# Mutating a nanobody against nuclear transport factor 2

The target is nuclear transport factor 2 from Cyanophyceae.

Target sequence: MTTTTYQTPILPDLTVPVVMGYFRSLNAGDCPQTAQYFAPYGELHPPFQGGIVGVEAIEAYLEAEAQSLTCFPEQATVQTAGDGCQLVQVRGHVKTPHFSVPVAWTFNLNSQSQIERVEIRLLASPEQLLELQQFG

Starting nanobody, numbered sequentially rather than by an antibody scheme: EVQLVESGGGVVQPGGSLRLSCAASGFTSSSPVYYWYRQAAGIERELIATILNPDYIAYVDSVKGRFTISRDNSENTMYLQMNSLRAEDTGLYYCARSLSFFSPNKYWGQGTLVTVSS

This is the structural model for those sequences.
Amino acid sequence: MTTTTYQTPILPDLTVPVVMGYFRSLNAGDCPQTAQYFAPYGELHPPFQGGIVGVEAIEAYLEAEAQSLTCFPEQATVQTAGDGCQLVQVRGHVKTPHFSVPVAWTFNLNSQSQIERVEIRLLASPEQLLELQQFG
Amino acid sequence: EVQLVESGGGVVQPGGSLRLSCAASGFTSSSPVYYWYRQAAGIERELIATILNPDYIAYVDSVKGRFTISRDNSENTMYLQMNSLRAEDTGLYYCARSLSFFSPNKYWGQGTLVTVSS
Repeated sequence: MTTTTYQTPILPDLTVPVVMGYFRSLNAGDCPQTAQYFAPYGELHPPFQGGIVGVEAIEAYLEAEAQSLTCFPEQATVQTAGDGCQLVQVRGHVKTPHFSVPVAWTFNLNSQSQIERVEIRLLASPEQLLELQQFG
Repeated sequence: EVQLVESGGGVVQPGGSLRLSCAASGFTSSSPVYYWYRQAAGIERELIATILNPDYIAYVDSVKGRFTISRDNSENTMYLQMNSLRAEDTGLYYCARSLSFFSPNKYWGQGTLVTVSS
């Protein structure tokens, strides 16, 4: 195991523990723990692709595709329904070895605070994305 | 197991058109990011177009308005329609694919040669 010192994101006051846990475990490279925050058939929707369904599949995806990125959540809003389900909208950025890009996450949490769905959207124009990938 | 195979290159006069294809096989799931690169002799490979989904397409200025990238998800094939070709478009054209937008690794084809000569 490589011991890499990552800069811990300076997080805004996010009041939803499961969302903070998701980012903490993802940034630490702990893919099993990150996947365990999902409901059994929960969905991870990365940019520009179909949803990944279920804890086992999500763990495998994170191991294959997310090991070199770091998420920096900066702002969040939380809406809570009468049944206890929550919508958590997070804005921040993601760094890879090659570029940094602003991102929005939308978390749908069930009443047991498990992630039913997280959707990841890039906050950049196609031209900005092409420029980022030119030197990657 | 995974392969990208380009086709459609050839010799064409200035002002002509070619359609390049990139057939992907052996990939197991996701909706990928596709790229077209080109490389003229003695020059580094240049990214010229990308498609992340039908609505997220970008081109470099030198090909904008002349080249069109598209994708047929049901056939796992990407295309580059090249119109109004110029001598400076001559080069080896490569298809590339990332498994996801954040992935640092790209899979590459072997390239298809485009020659624009009068």

All structures and binding outcomes here are computed predictions, not assay measurements.

## 1. S103→N

In the binder's CDR3, S103 hydrogen-bonds to target E65. The S103→N mutant brings no predicted gain or loss in binding, so the starting design remains the running best. Asparagine only grazes target A64 and E65, which suggests that the serine's bond is dispensable.

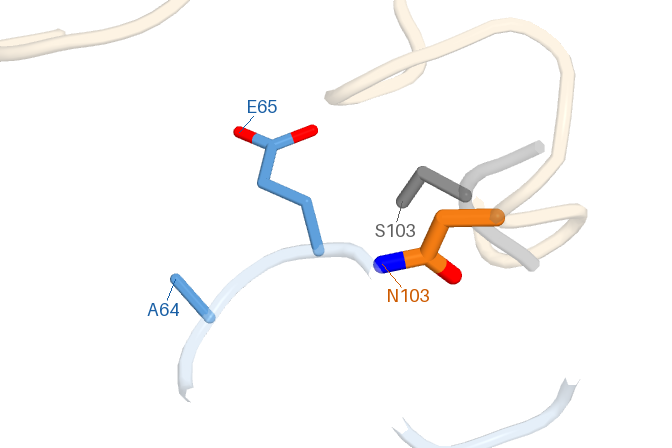
S103→N near target A64 and E65, with the old side chain gray, the new one orange and target residues blue. These views use one predicted model apiece and draw its polar contacts as dashes; some don't hold up in repeat predictions, and the text doesn't count them.

## 2. S31→H + S103→W

S31 in CDR1 hydrogen-bonds to the backbone of target F48 and rests against Q49, while S103 bonds to target E65. Against the running best, this mutant ranks about equally for predicted binding. Histidine bonds to target Q49 and tryptophan meets S68, perhaps trading old contacts for others of similar worth.

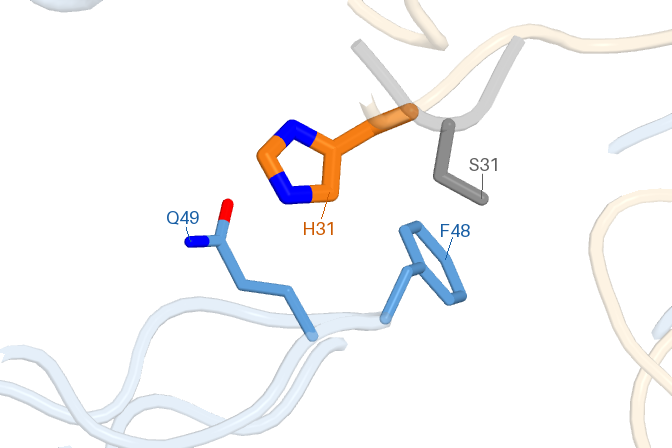
S31→H near target F48 and Q49, with the old binder overlaid on the new pose.

## 3. F101→Q + F102→M

In CDR3, F101 touches target F48, F99, L122, L129 and Q133, and F102 sits among target P47, L69, V94, F99, V101 and L122. If both are replaced, the running best is expected to remain the better binder. No reliable pose emerges, but this largely hydrophobic surface plausibly suits the rings better than a polar amide and a flexible methionine.

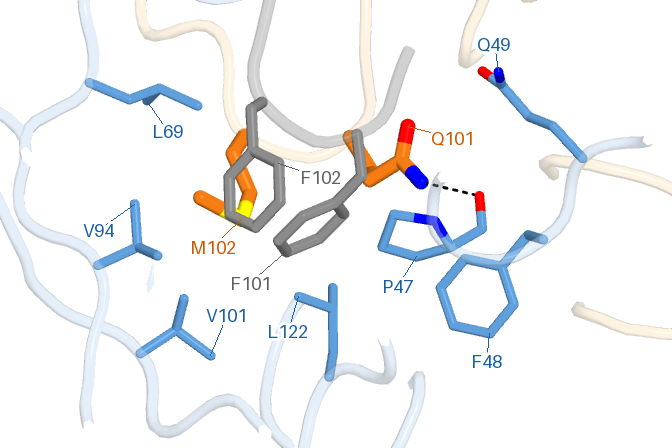
F101→Q + F102→M among target P47, F48, L69, V94 and L122.

## 4. S31→L

Binder S31 contacts target F48 and Q49. The S31→L mutant is predicted to bind about as well as the running best. Leucine still lies against Q49 but gives up the hydrogen bond to F48, which apparently matters little.

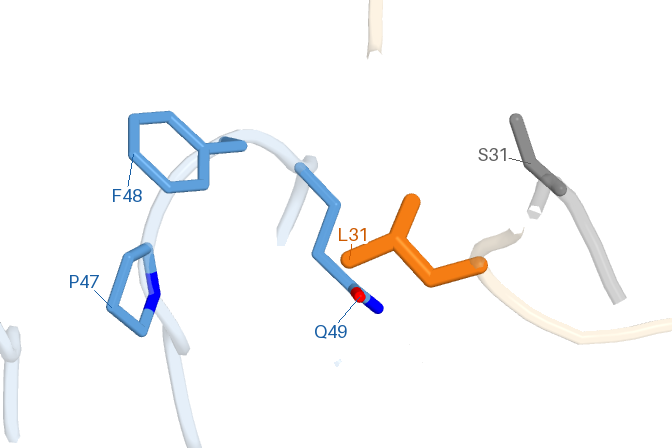
S31→L near target P47, F48 and Q49, with the old binder overlaid on the new pose.

## 5. Y56→G + F101→E

Y56 in CDR2 touches target F48, S125, P126 and L129 and bonds to the A124 backbone, while binder F101 occupies the adjoining hydrophobic patch. Compared with the running best, the mutant ranks lower for predicted binding. Its pose is uncertain. Removing the tyrosine and placing a charge among nonpolar residues could each be costly.

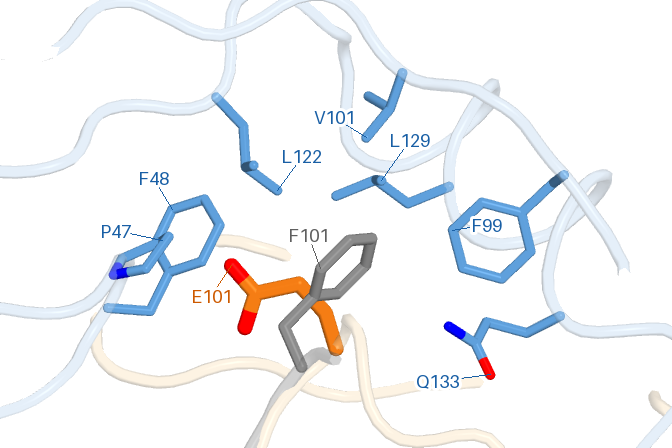
F101→E among target F48, F99, L122 and L129.

## 6. Y59→G

Y59 in CDR2 only brushes target L130. If it becomes glycine, the running best is roughly matched in predicted binding. The contact stays marginal, so the ring seems to add little to the interface.

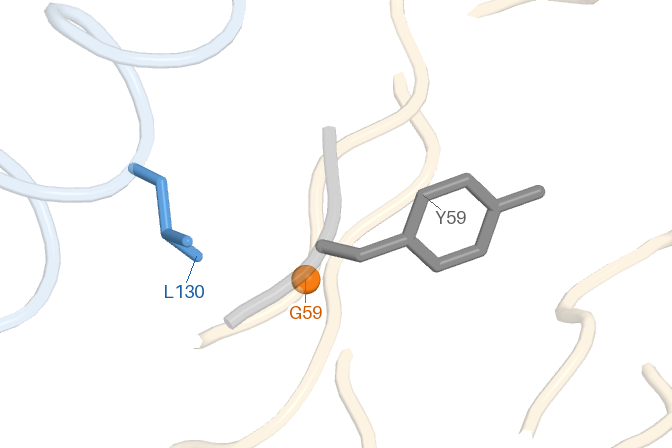
Y59→G beside target L130.

## 7. S31→N + Y35→T + F102→L + S103→Y

Binder S31, Y35 and S103 hydrogen-bond to target F48, Q133 and E65 respectively, and F102 fills the hydrophobic pocket. This mutant is dropped, as it is predicted to bind worse. It has no dependable pose. Since both serines have tolerated other replacements, the lost rings at 35 and 102 are the likelier causes.

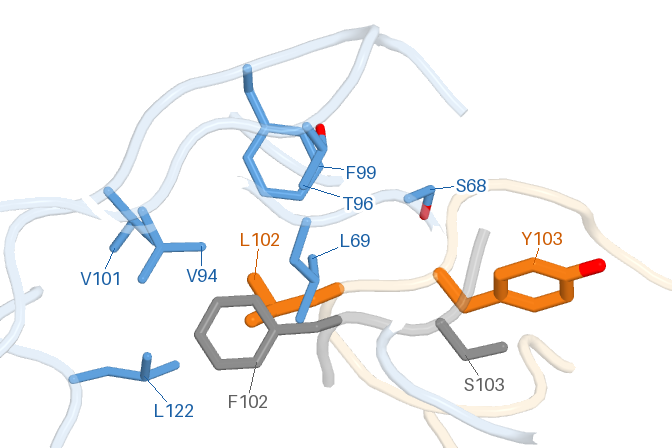
F102→L + S103→Y near target S68, L69, V94 and F99.

## 8. N53→F + L99→I

N53 in CDR2 grazes target F48, and L99 in CDR3 grazes target Q49 and E65. Benchmarked against the running best, the mutant ranks about level for predicted binding. Its pose is too uncertain for contacts to explain the tie.

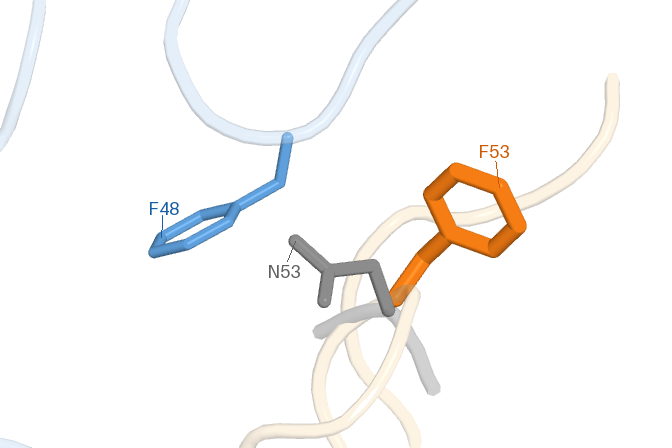
N53→F, from the double mutant, beside target F48.

## 9. N53→F

Binder N53, at the fringe of target F48, now changes alone. With this mutation, the running best is expected to be about equalled as a binder, and the starting design stays. The new ring scarcely reaches F48, so it probably makes no useful stacking contact.

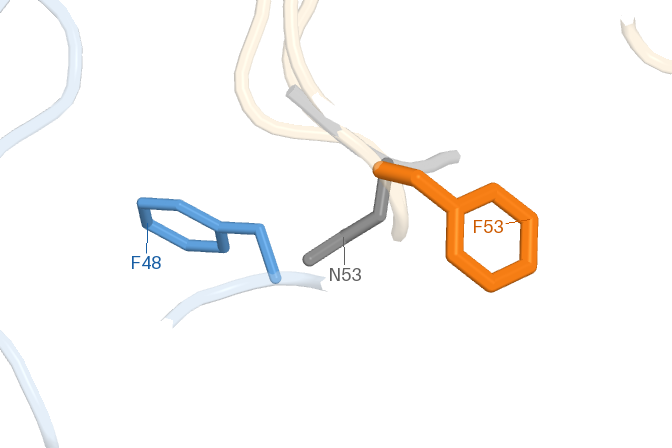
N53→F alone beside target F48.

## 10. Y59→D + S100→G + F101→L + F102→L

Binder Y59 skims target L130, S100 bonds to target E65, and the two phenylalanines cover the surface around target L122. The mutant is discarded for weaker predicted binding. No trustworthy pose is available. The leucines may fit poorly, or glycine may loosen CDR3, but these effects cannot be separated.

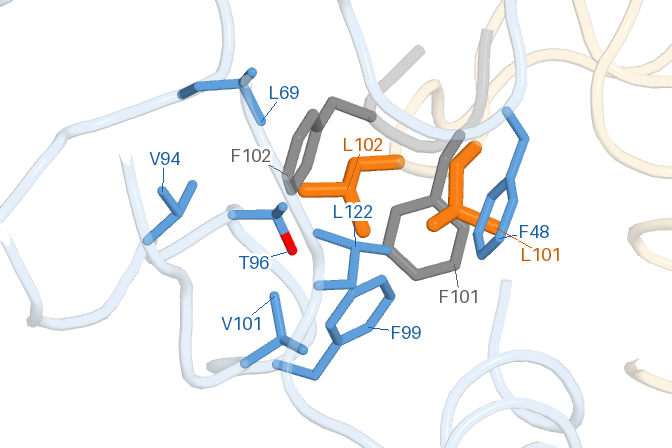
F101→L + F102→L among target F48, L69, V94, F99 and L122.

## 11. F101→V

Binder F101 spans target F48, F99, L122, L129 and Q133. Set against the running best, F101→V ranks higher for predicted binding and is carried forward. Valine touches target P47, L122 and L129. Contacts alone do not explain the gain, though a compact, branched hydrophobic side chain may let the loop settle more comfortably.

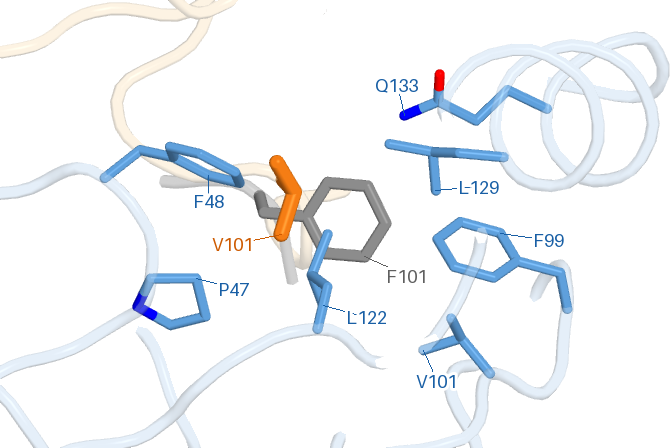
F101→V among target P47, F48, L122, L129 and Q133.

## 12. L99→T

Binder L99 makes only glancing contact with target Q49 and E65. If it becomes threonine, the running best is outperformed in predicted binding, so the mutation is kept. T99 hydrogen-bonds to E65 and, through its own backbone, to Q49. A small hydroxyl-bearing residue probably suits these polar neighbours better than leucine does.

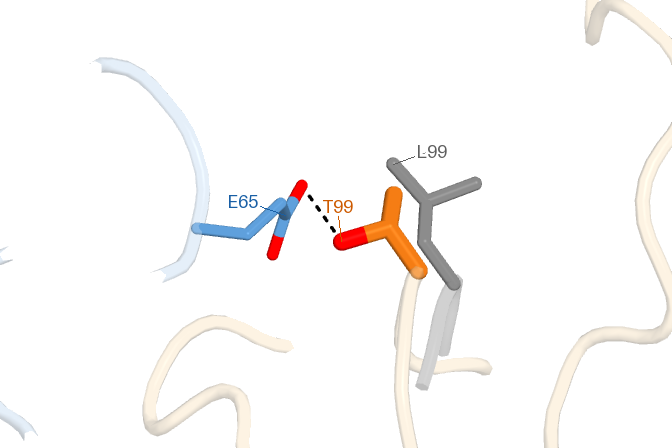
L99→T beside target E65.

## 13. Y56→W + S103→R

Binder Y56 now bonds to the backbones of target A124 and S125, while S103 has no stable partner. This mutant is predicted to bind worse and is dropped. Arginine forms a salt bridge with target E65 and bonds to the A64 backbone. Tryptophan packs broadly but loses both of the tyrosine's hydrogen bonds, which may outweigh those gains.

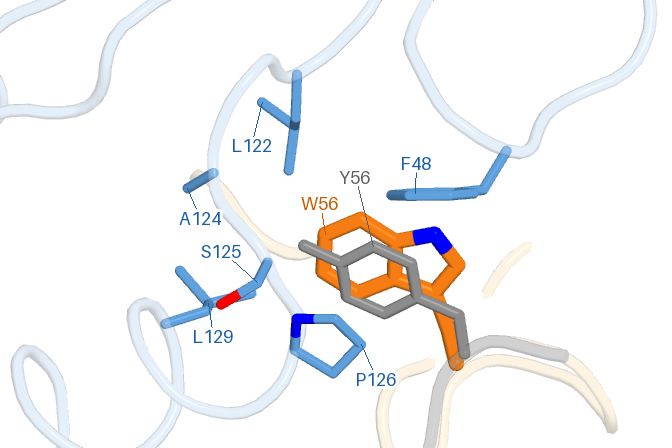
Y56→W among target F48, A124, S125, P126 and L129.

## 14. L52→Y + S103→K

L52 in CDR2 lies against target F48 and L129, and binder S103 still lacks a lasting contact. Relative to the running best, the mutant ranks higher for predicted binding, and both mutations are retained.

Tyrosine keeps the leucine's partners, while lysine forms a salt bridge with target E65 and bonds to the A64 backbone. The charge pairing plausibly helps, although neither mutation is isolated. Arginine makes the same bonds in mutant 13, which points further to tryptophan as the problem there.

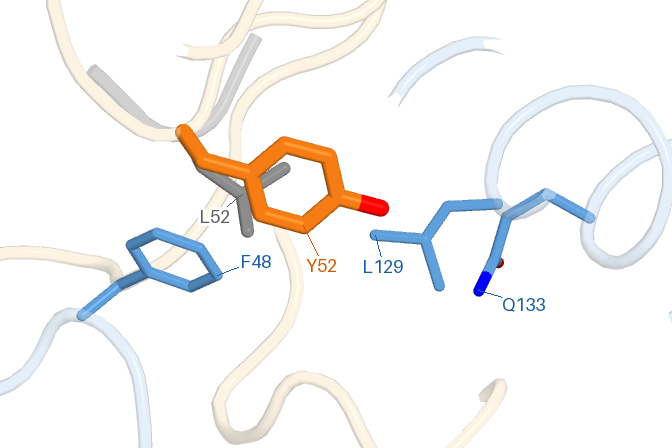
L52→Y near target F48, L129 and Q133.

## 15. Y52→I + F102→M

Binder Y52 touches target F48 and L129, and F102 reaches target P47, L69, V94, V101, V103, I120 and L122. If both mutations go ahead, the running best remains the better predicted binder. Isoleucine loses L129, and methionine gains target F99 but loses P47, V103 and I120. Poorer packing at either site could account for the decline.

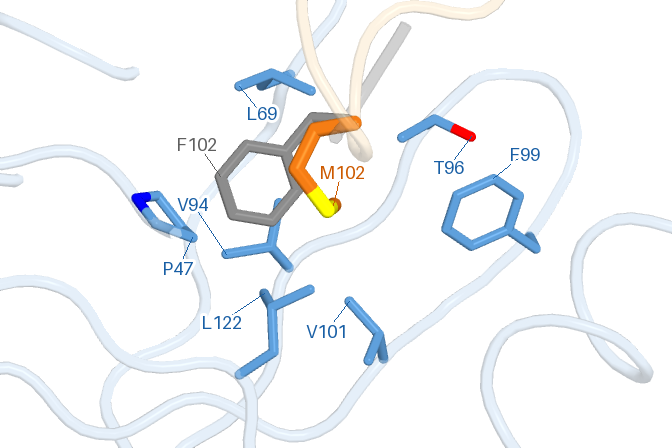
F102→M among target P47, L69, V94, F99, V101 and L122.

## 16. I57→V + F102→W

I57 in CDR2 brushes target P126, and binder F102 occupies the pocket. The mutant is set aside, with weaker predicted binding. Valine remains peripheral, whereas tryptophan loses contact with target V101 and V103. The larger ring probably fits the pocket less well.

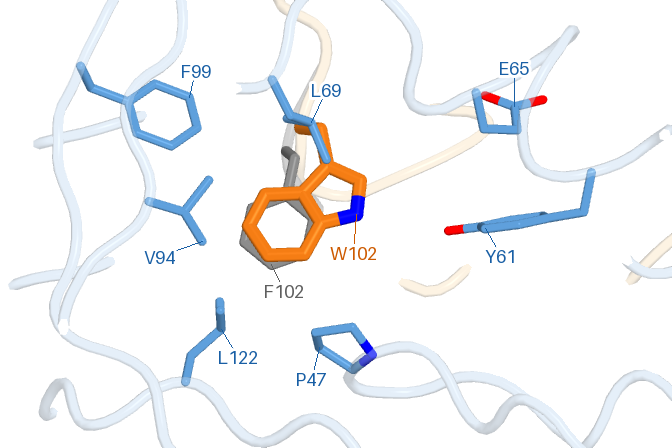
F102→W among target P47, Y61, L69, V94 and L122.

## 17. S31→Q + T50→L + N53→S + I57→V

Binder S31 now has no steady partner. In CDR2, T50 touches target L130, N53 rests on target F48 and I57 skims target P126. Benchmarked against the running best, this mutant ranks higher for predicted binding and replaces it.

L50 reaches both L129 and L130 on a target helix, and binder V33 now meets target F48. Q31 and V57 only graze the target, and S53 makes no stable contact. Leucine's added hydrophobic packing is a plausible cause, but no mutation is tested alone.

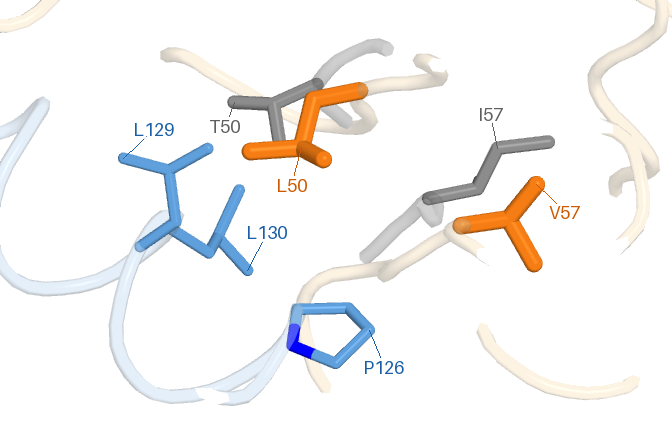
T50→L + I57→V near target P126, L129 and L130.

## What the predictions favor

Mutant 17 is the overall best, with a confidently modelled interface and far better predicted binding than the start. It carries S31→Q + T50→L + L52→Y + N53→S + I57→V + L99→T + F101→V + S103→K.

Final sequence: EVQLVESGGGVVQPGGSLRLSCAASGFTSSQPVYYWYRQAAGIERELIALIYSPDYVAYVDSVKGRFTISRDNSENTMYLQMNSLRAEDTGLYYCARSTSVFKPNKYWGQGTLVTVSS

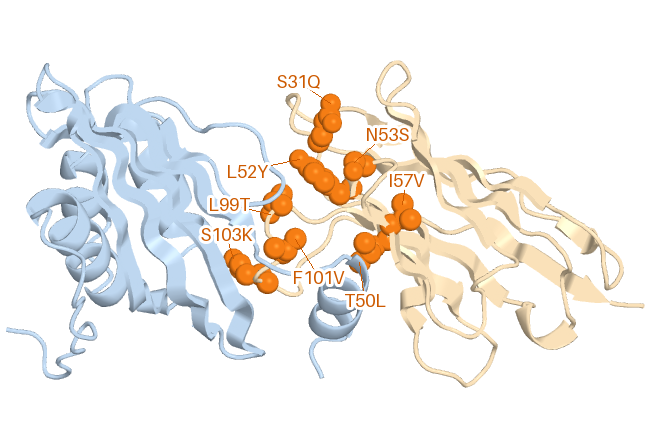
The final complex, with the target pale blue, the binder pale orange and side chains that differ from the start as orange spheres.

The predictions favor a hydrophobic centre of the proper shape: phenylalanine at binder position 102, in the pocket lined by target L69, V94 and L122, and a compact valine at 101. Alongside, binder Y52 and Y56 cover target F48, with Y56 also bonding to the target backbone, and binder L50 meets target L129 and L130.

At the rim they favor polar partners: binder T99 near target Q49 and E65, K103 paired with target E65, and Y35 bonded to target Q133. Binder positions 31, 53 and 59 appear tolerant.

They disfavor methionine, leucine or tryptophan at 102, glycine or tryptophan at 56, and glutamine or glutamate at 101, although each of these warnings rests on mutants with more than one change.